User: The target is an RES domain-containing protein from bacteria: MTHRRLPDGLTAWRIGDPEGRFEIWSDGGARLAGGRWHLAGDPVIYASASYATAMLEKLAHFQGLLPTGQHFIEIAVPAGTAYEVFAEHQAPDWRAPGSPGAAAFGHRWAQEGRSALLLVPSAIAPMERNVLFNTAHPDFAAIRPGLETPVWWDSRLFGG

The starting minibinder is: EKTLLELGMEVTKAVAEDPSLKDKLLEKFRQAIREKAAEKGVDVPEELVDNAVKFVDIEIKGGGKFGDDDNANDTVQYLLKLEDKIDQ

Backbone model:
Amino acid sequence: MTHRRLPDGLTAWRIGDPEGRFEIWSDGGARLAGGRWHLAGDPVIYASASYATAMLEKLAHFQGLLPTGQHFIEIAVPAGTAYEVFAEHQAPDWRAPGSPGAAAFGHRWAQEGRSALLLVPSAIAPMERNVLFNTAHPDFAAIRPGLETPVWWDSRLFGG
Amino acid sequence: EKTLLELGMEVTKAVAEDPSLKDKLLEKFRQAIREKAAEKGVDVPEELVDNAVKFVDIEIKGGGKFGDDDNANDTVQYLLKLEDKIDQ
């Protein structure tokens, strides 16, 4: 058995639009479209292990557009929460755009209910980690989002 | 009739299979937004149309999955929101 539990808890960060179709703390988008670590329909929420990584993920998606209306939530994961860490040999193609191996790995992790958290590398910043939450896992109920707070974008990020 | 999300996903899939179609299919997507707005009598600012096309282009660059890299659903949210505005 390789089931691990967080000894001290963990903080994660997610950025989104509170005026969007789904709340920031929601698996609604994942139900409609697949991603690097899931198939459409999977009960997952993505976040980043650091606020700066969450900002980089958003900037990559907007590619020169100002990400207006974006708010962050700080996500408190309590000590004792079950987690798993992805190892690159489990899907060696994980960094490739549209990686079928990474998506299949995350799908199986979610379907099998192995843990509430899956820690994965960020494709944008590979020395950093992102976090997937399985919203169907029993430990998920104790994971709490903080208040939605506007993201402050320094103007130098956009050349103006 | 297909939603903008369904159309965006179809464009992204088709371009992943044949990248030479990118410009043609993005322009068709742009025109589809304009046609939907016209059918409903809604005036959609060109900036909103441009942004929708840019989001789909970003998904194409990310390998054609809308749940992009590691912070999913921005494109899904945008296209659903745009459709809601047109349907009002």

Advisor: All structures and binding changes here are computed predictions, not measurements.

User: The first trial is L48→E/Q77→N. Binder L48 has no lasting contact, while Q77 lies against target G20, R21 and F22, hydrogen-bonding to the last two backbones. Is binding up, down or flat?

Advisor: Flat, as predicted, so the starting design remains the parent. Binder N77 keeps target G20 and the R21 bond but loses F22. Binder F55 and E59 gain contacts with target H61, possibly compensating.

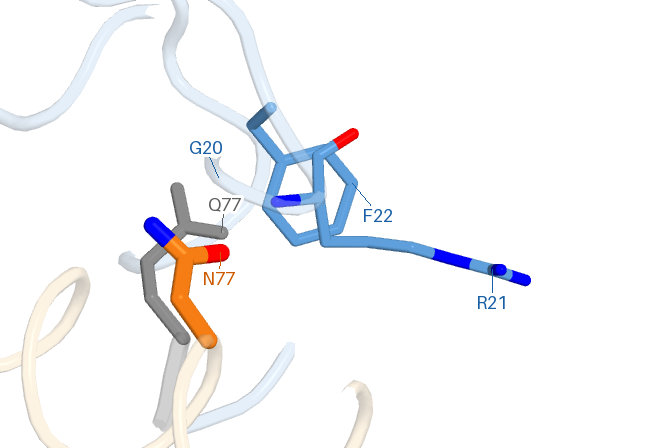
Q77→N beside target G20, R21 and F22, with the old side chain gray, the new orange and target residues blue. Each close-up shows one of several predicted models, with close polar atoms joined by dashes; the description keeps to bonds found in a majority of the models.

User: Binder D74 salt-bridges target K58 and hydrogen-bonds to H61, and binder D84 salt-bridges target R21. Does D74→A/D84→F make the binder stick better?

Advisor: No, predicted binding is far worse. The binder cannot be placed reliably, plausibly because two charge pairs disappear together.

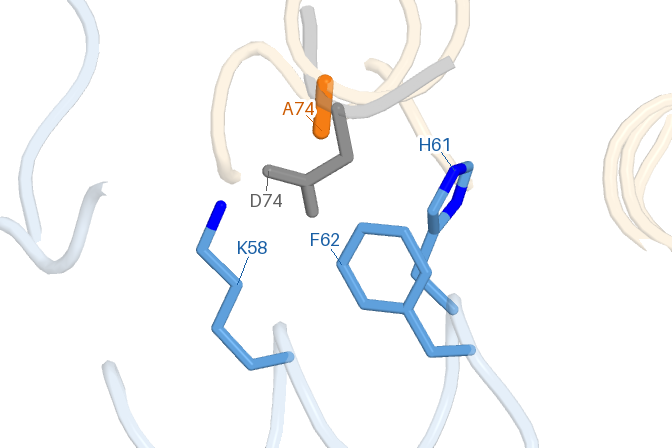
D74→A beside target K58, H61 and F62.

User: Binder D69 salt-bridges target R36, and binder D70 touches target E57. Is D69→E/D70→Q better than the parent, worse or the same?

Advisor: About the same in the prediction, so neither mutation is kept. Binder E69 retains the bridge but sits near the like-charged target E57. Binder Q70 touches target R14, A54 and E57 and hydrogen-bonds to S48, while binder K61 loses its bond to target Q63. Gains and costs may cancel.

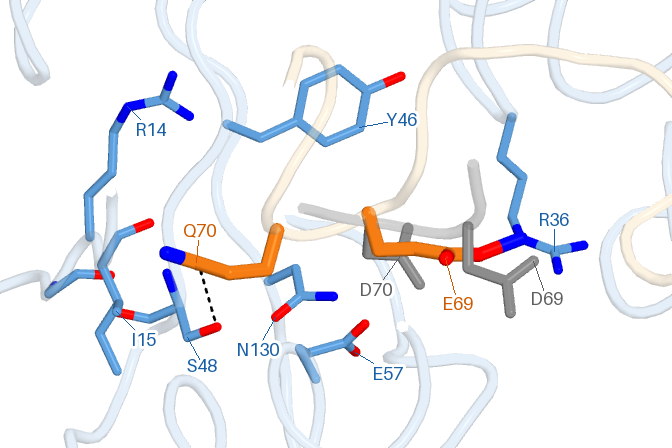
D69→E/D70→Q among target R14, R36, S48 and E57.

User: Binder F55 rests on target F62, and binder D74 engages target K58 and H61. Can I order F55→L/D74→N without losing binding?

Advisor: Yes, binding is expected to hold roughly steady, and the parent stays. Binder L55 shifts to target L65, while binder N74 hydrogen-bonds to target K58 and touches F62. Although some contacts elsewhere vanish, including the bridge to target R36, a neutral polar partner for K58 seems adequate.

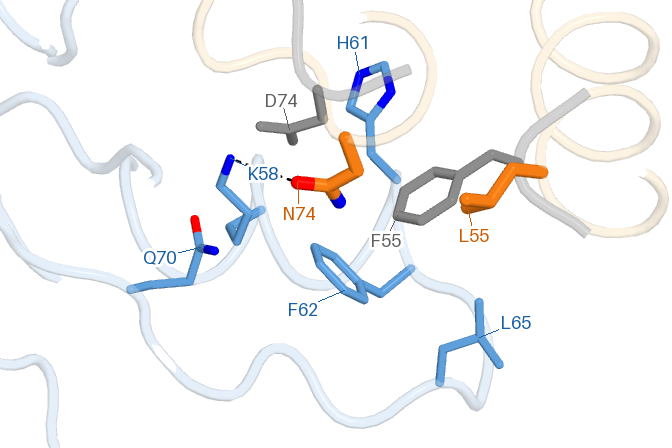
F55→L/D74→N near target K58, H61, F62 and L65.

User: Binder L5 and K54 touch target L32 and L65, respectively. How would L5→E/K54→L change engagement?

Advisor: It weakens predicted engagement, leaving no dependable arrangement to inspect. A charge beside the hydrophobic target L32 could be costly, but either mutation may contribute.

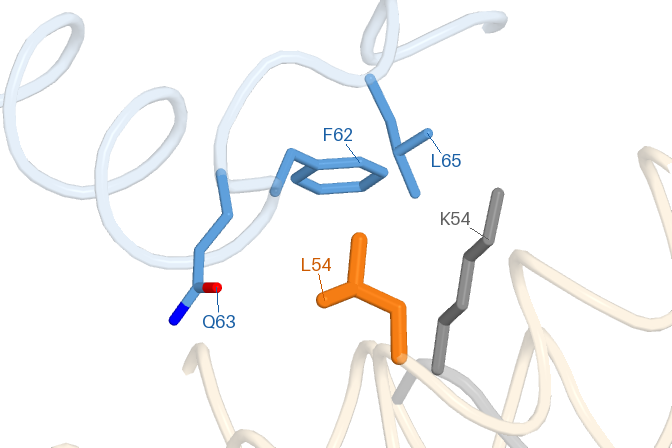
K54→L near target F62, Q63 and L65.

User: Binder K65 leans on target G98, and binder G67 grazes target G34, G35 and R36. Up, down or flat after K65→S/G67→A?

Advisor: Down, in the prediction, with the new contacts uncertain. The loop may need glycine's small size or backbone freedom at binder position 67, though this pair cannot establish that.

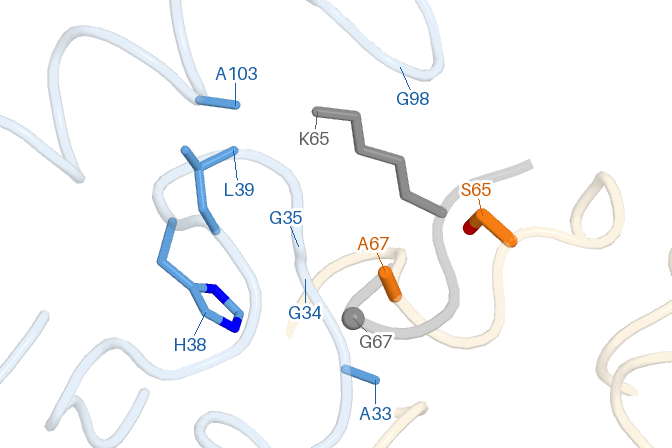
K65→S/G67→A beside target G34, G35 and G98.

User: Binder K54 meets target L65, and binder D70 meets target E57. Does K54→Y/D70→V improve binding?

Advisor: No, modelled binding is much worse, and no clear placement emerges. Valine may suit the polar surroundings less than aspartate or glutamine does, or tyrosine may crowd target L65.

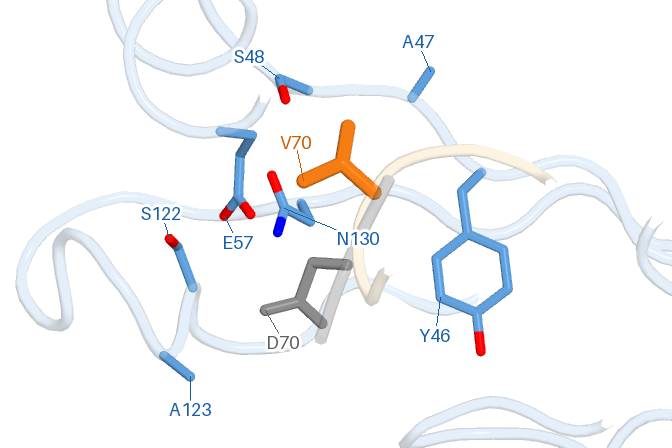
D70→V near target Y46, S48 and E57.

User: Binder L5 touches target L32, and binder I58 nestles against target H61, F62 and Q63. Is L5→M/I58→V better, worse or the same?

Advisor: Worse, by prediction, with no trustworthy contacts. Both mutations preserve hydrophobic character, which suggests that shape matters at one or both sites.

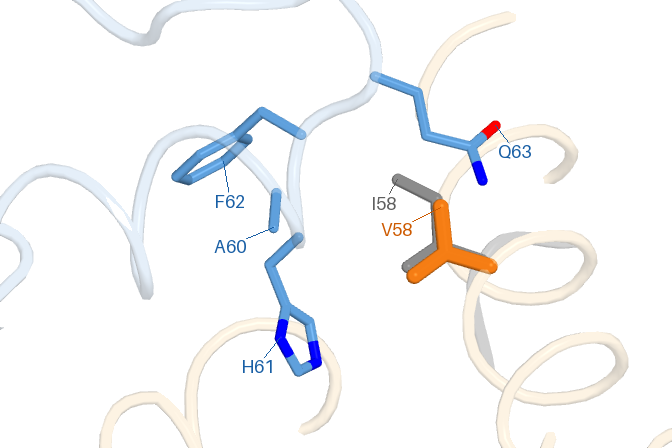
I58→V beside target H61, F62 and Q63.

User: Binder D68 brushes target G34, G35 and H61, and binder N71 makes a backbone hydrogen bond to that histidine. Is D68→Q/N71→G safe to order?

Advisor: Yes, binding is expected to improve, and this becomes the parent. Binder Q68 only skims target G34, R36, P97 and G98, and binder G71 has no stable contact. Binder F55 gains target L65, while binder K61 loses target Q63. These contacts do not readily explain the gain.

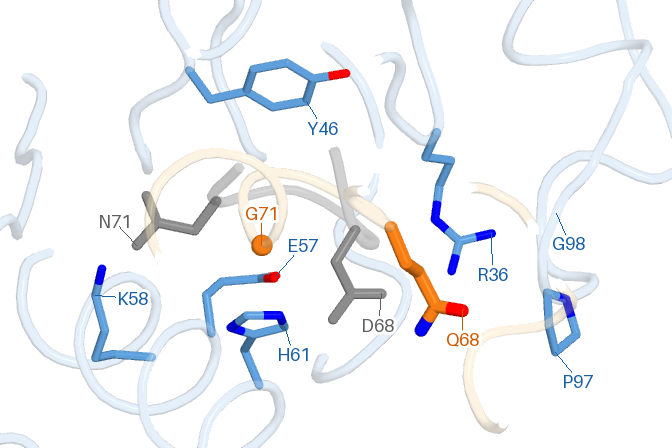
D68→Q/N71→G near target R36, H61, P97 and G98.

User: Binder K65 touches target G98, and binder K81 salt-bridges target D17. What does K65→Y/K81→P do to engagement?

Advisor: It weakens computed engagement. Binder Y65 keeps its contact and K61 regains target Q63, but binder P81 loses the bridge. Proline may also distort the fourth helix.

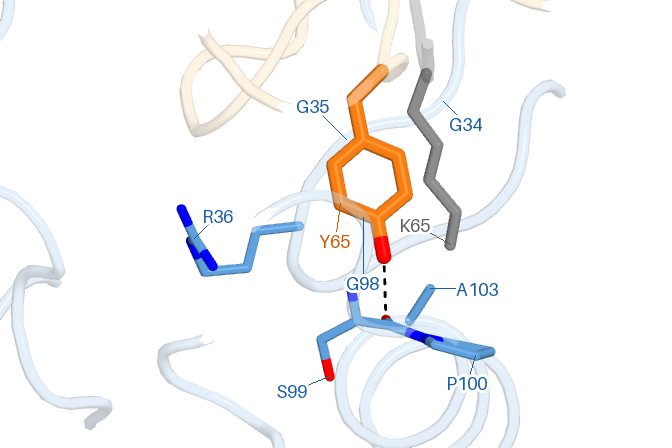
K65→Y near target G34, G35 and G98.

User: Binder E59 hydrogen-bonds to target H61, and binder D69 pairs with target R36 near E57. Up, down or flat with E59→F/D69→I?

Advisor: Sharply down, the prediction says, and the binder's position is unresolved. Two hydrophobic replacements probably leave polar target groups without partners.

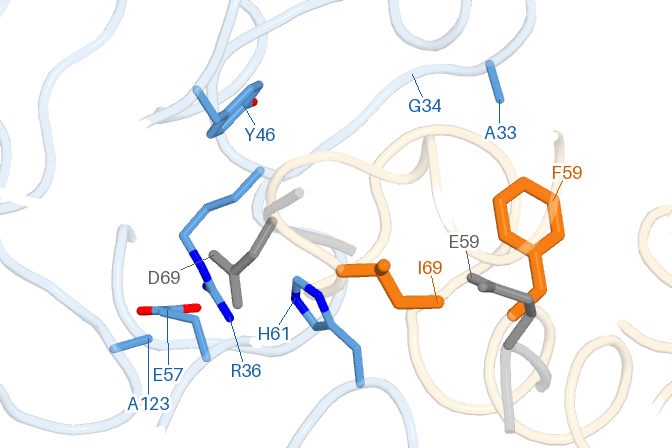
E59→F/D69→I among target R36, E57 and H61.

User: Binder I58 sits against target H61 and Q63, and binder T75 just reaches that histidine. Does I58→Q/T75→D make it stick better?

Advisor: No, predicted binding falls far below the parent's, without a reliable complex. Losing hydrophobic packing could be responsible, as could adding an acid beside binder D74.

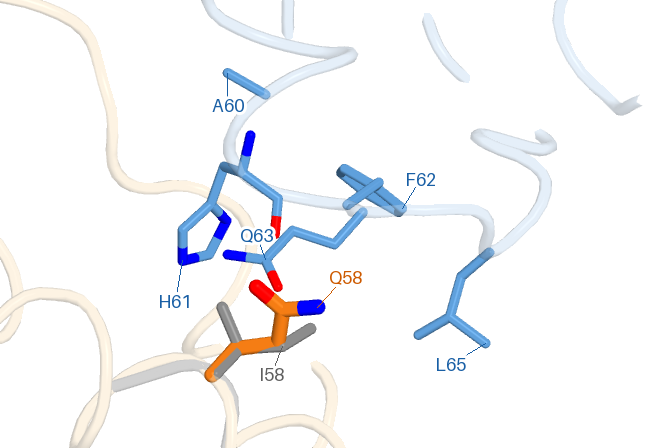
I58→Q, overlaid on the parent's pose, beside target H61, F62 and Q63.

User: Binder K65 contacts target G98, and binder D69 bridges to target R36. Is K65→G/D69→E better, worse or the same?

Advisor: Much the same, as modelled, so the parent stays. Binder G65 merely grazes target G34. Binder E69 keeps the bridge and adds target W37 and Y46, and binder L80 gains target F22. These additions may offset the lost lysine contact.

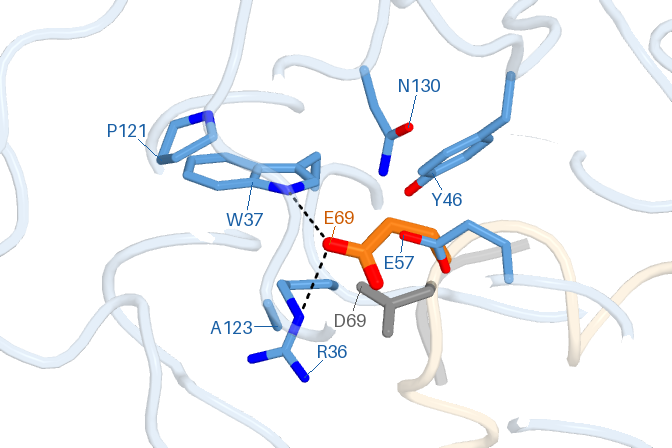
D69→E among target R36, W37, Y46 and E57.

User: Binder G62 lightly touches target P97 and G98, and binder A72 has no regular partner. Can I order G62→N/A72→G without losing binding?

Advisor: Yes, predicted binding improves greatly, making this the parent. Binder N62 only brushes target H61 and G98, and binder G72 skims target G29 and A30. However, binder G67 and Q68 gain backbone-to-backbone hydrogen bonds with target G34 and R36, respectively. Binder K65 adds target G35, while binder D69 loses packing against target R36 but keeps the bridge. The loop may settle into a better shape, though neither mutation can be credited alone.

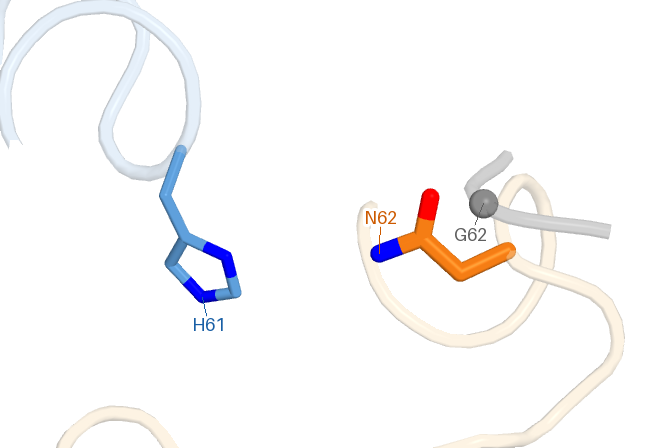
G62→N beside target H61.

User: Binder G71 now shares a backbone hydrogen bond with target A30, and binder L80 lies on target R21 and F22. How would G71→T/L80→Q change engagement?

Advisor: It greatly weakens predicted engagement, leaving the contacts unclear. Branched threonine may strain the loop, and glutamine may pack poorly where leucine fits.

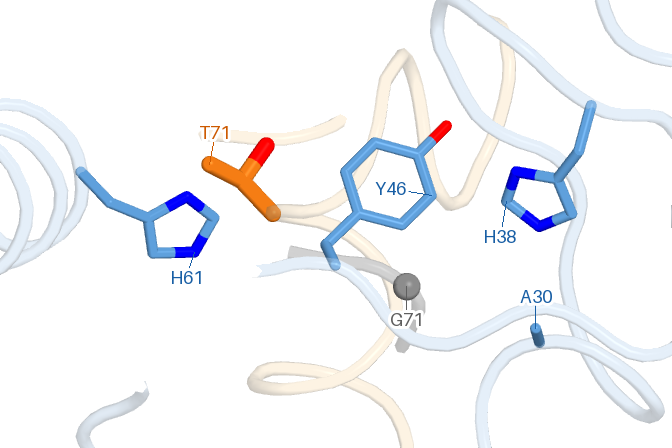
G71→T, overlaid on the parent's pose, near target A30, H38, Y46 and H61.

User: Which design is best overall, and what does this target want?

Advisor: The best carries G62→N/D68→Q/N71→G/A72→G and is predicted to bind far better than the start, with a confidently modelled interface: EKTLLELGMEVTKAVAEDPSLKDKLLEKFRQAIREKAAEKGVDVPEELVDNAVKFVDIEIKNGGKFGQDDGGNDTVQYLLKLEDKIDQ

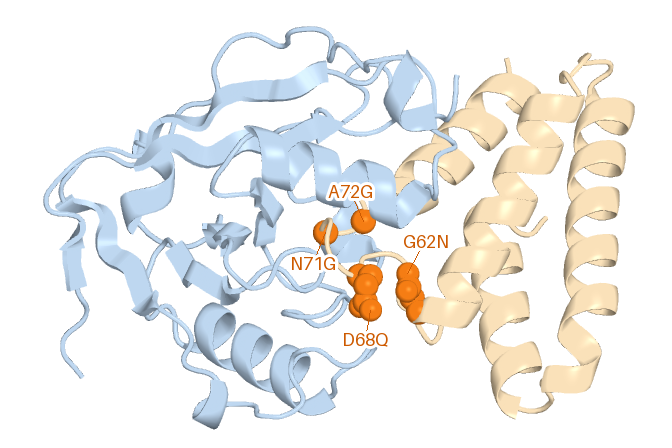
The final complex, with the target pale blue, the binder pale orange and mutated side chains as orange spheres.

The predictions favor hydrophobic binder residues L5 and V76 on target L32, M9 on target A33, F55 on target F62, I58 on target H61, and L80 on target F22. Among polar binder residues, D69, D74, K81 and D84 pair with target R36, K58, D17 and R21, respectively, while binder E59 and Q77 supply hydrogen bonds.

They also favor a glycine-rich binder loop whose backbone bonds to target A30, G34 and R36. Both gains come from mutations in or beside that loop. Similar polar side chains appear tolerated at binder positions 69, 70, 74 and 77. Since every mutation comes paired, the cautions are inferences: avoid hydrophobic replacements for the interface acids, changes to binder L5, K54, I58 or L80, added bulk at G67 or G71, and proline in the fourth helix.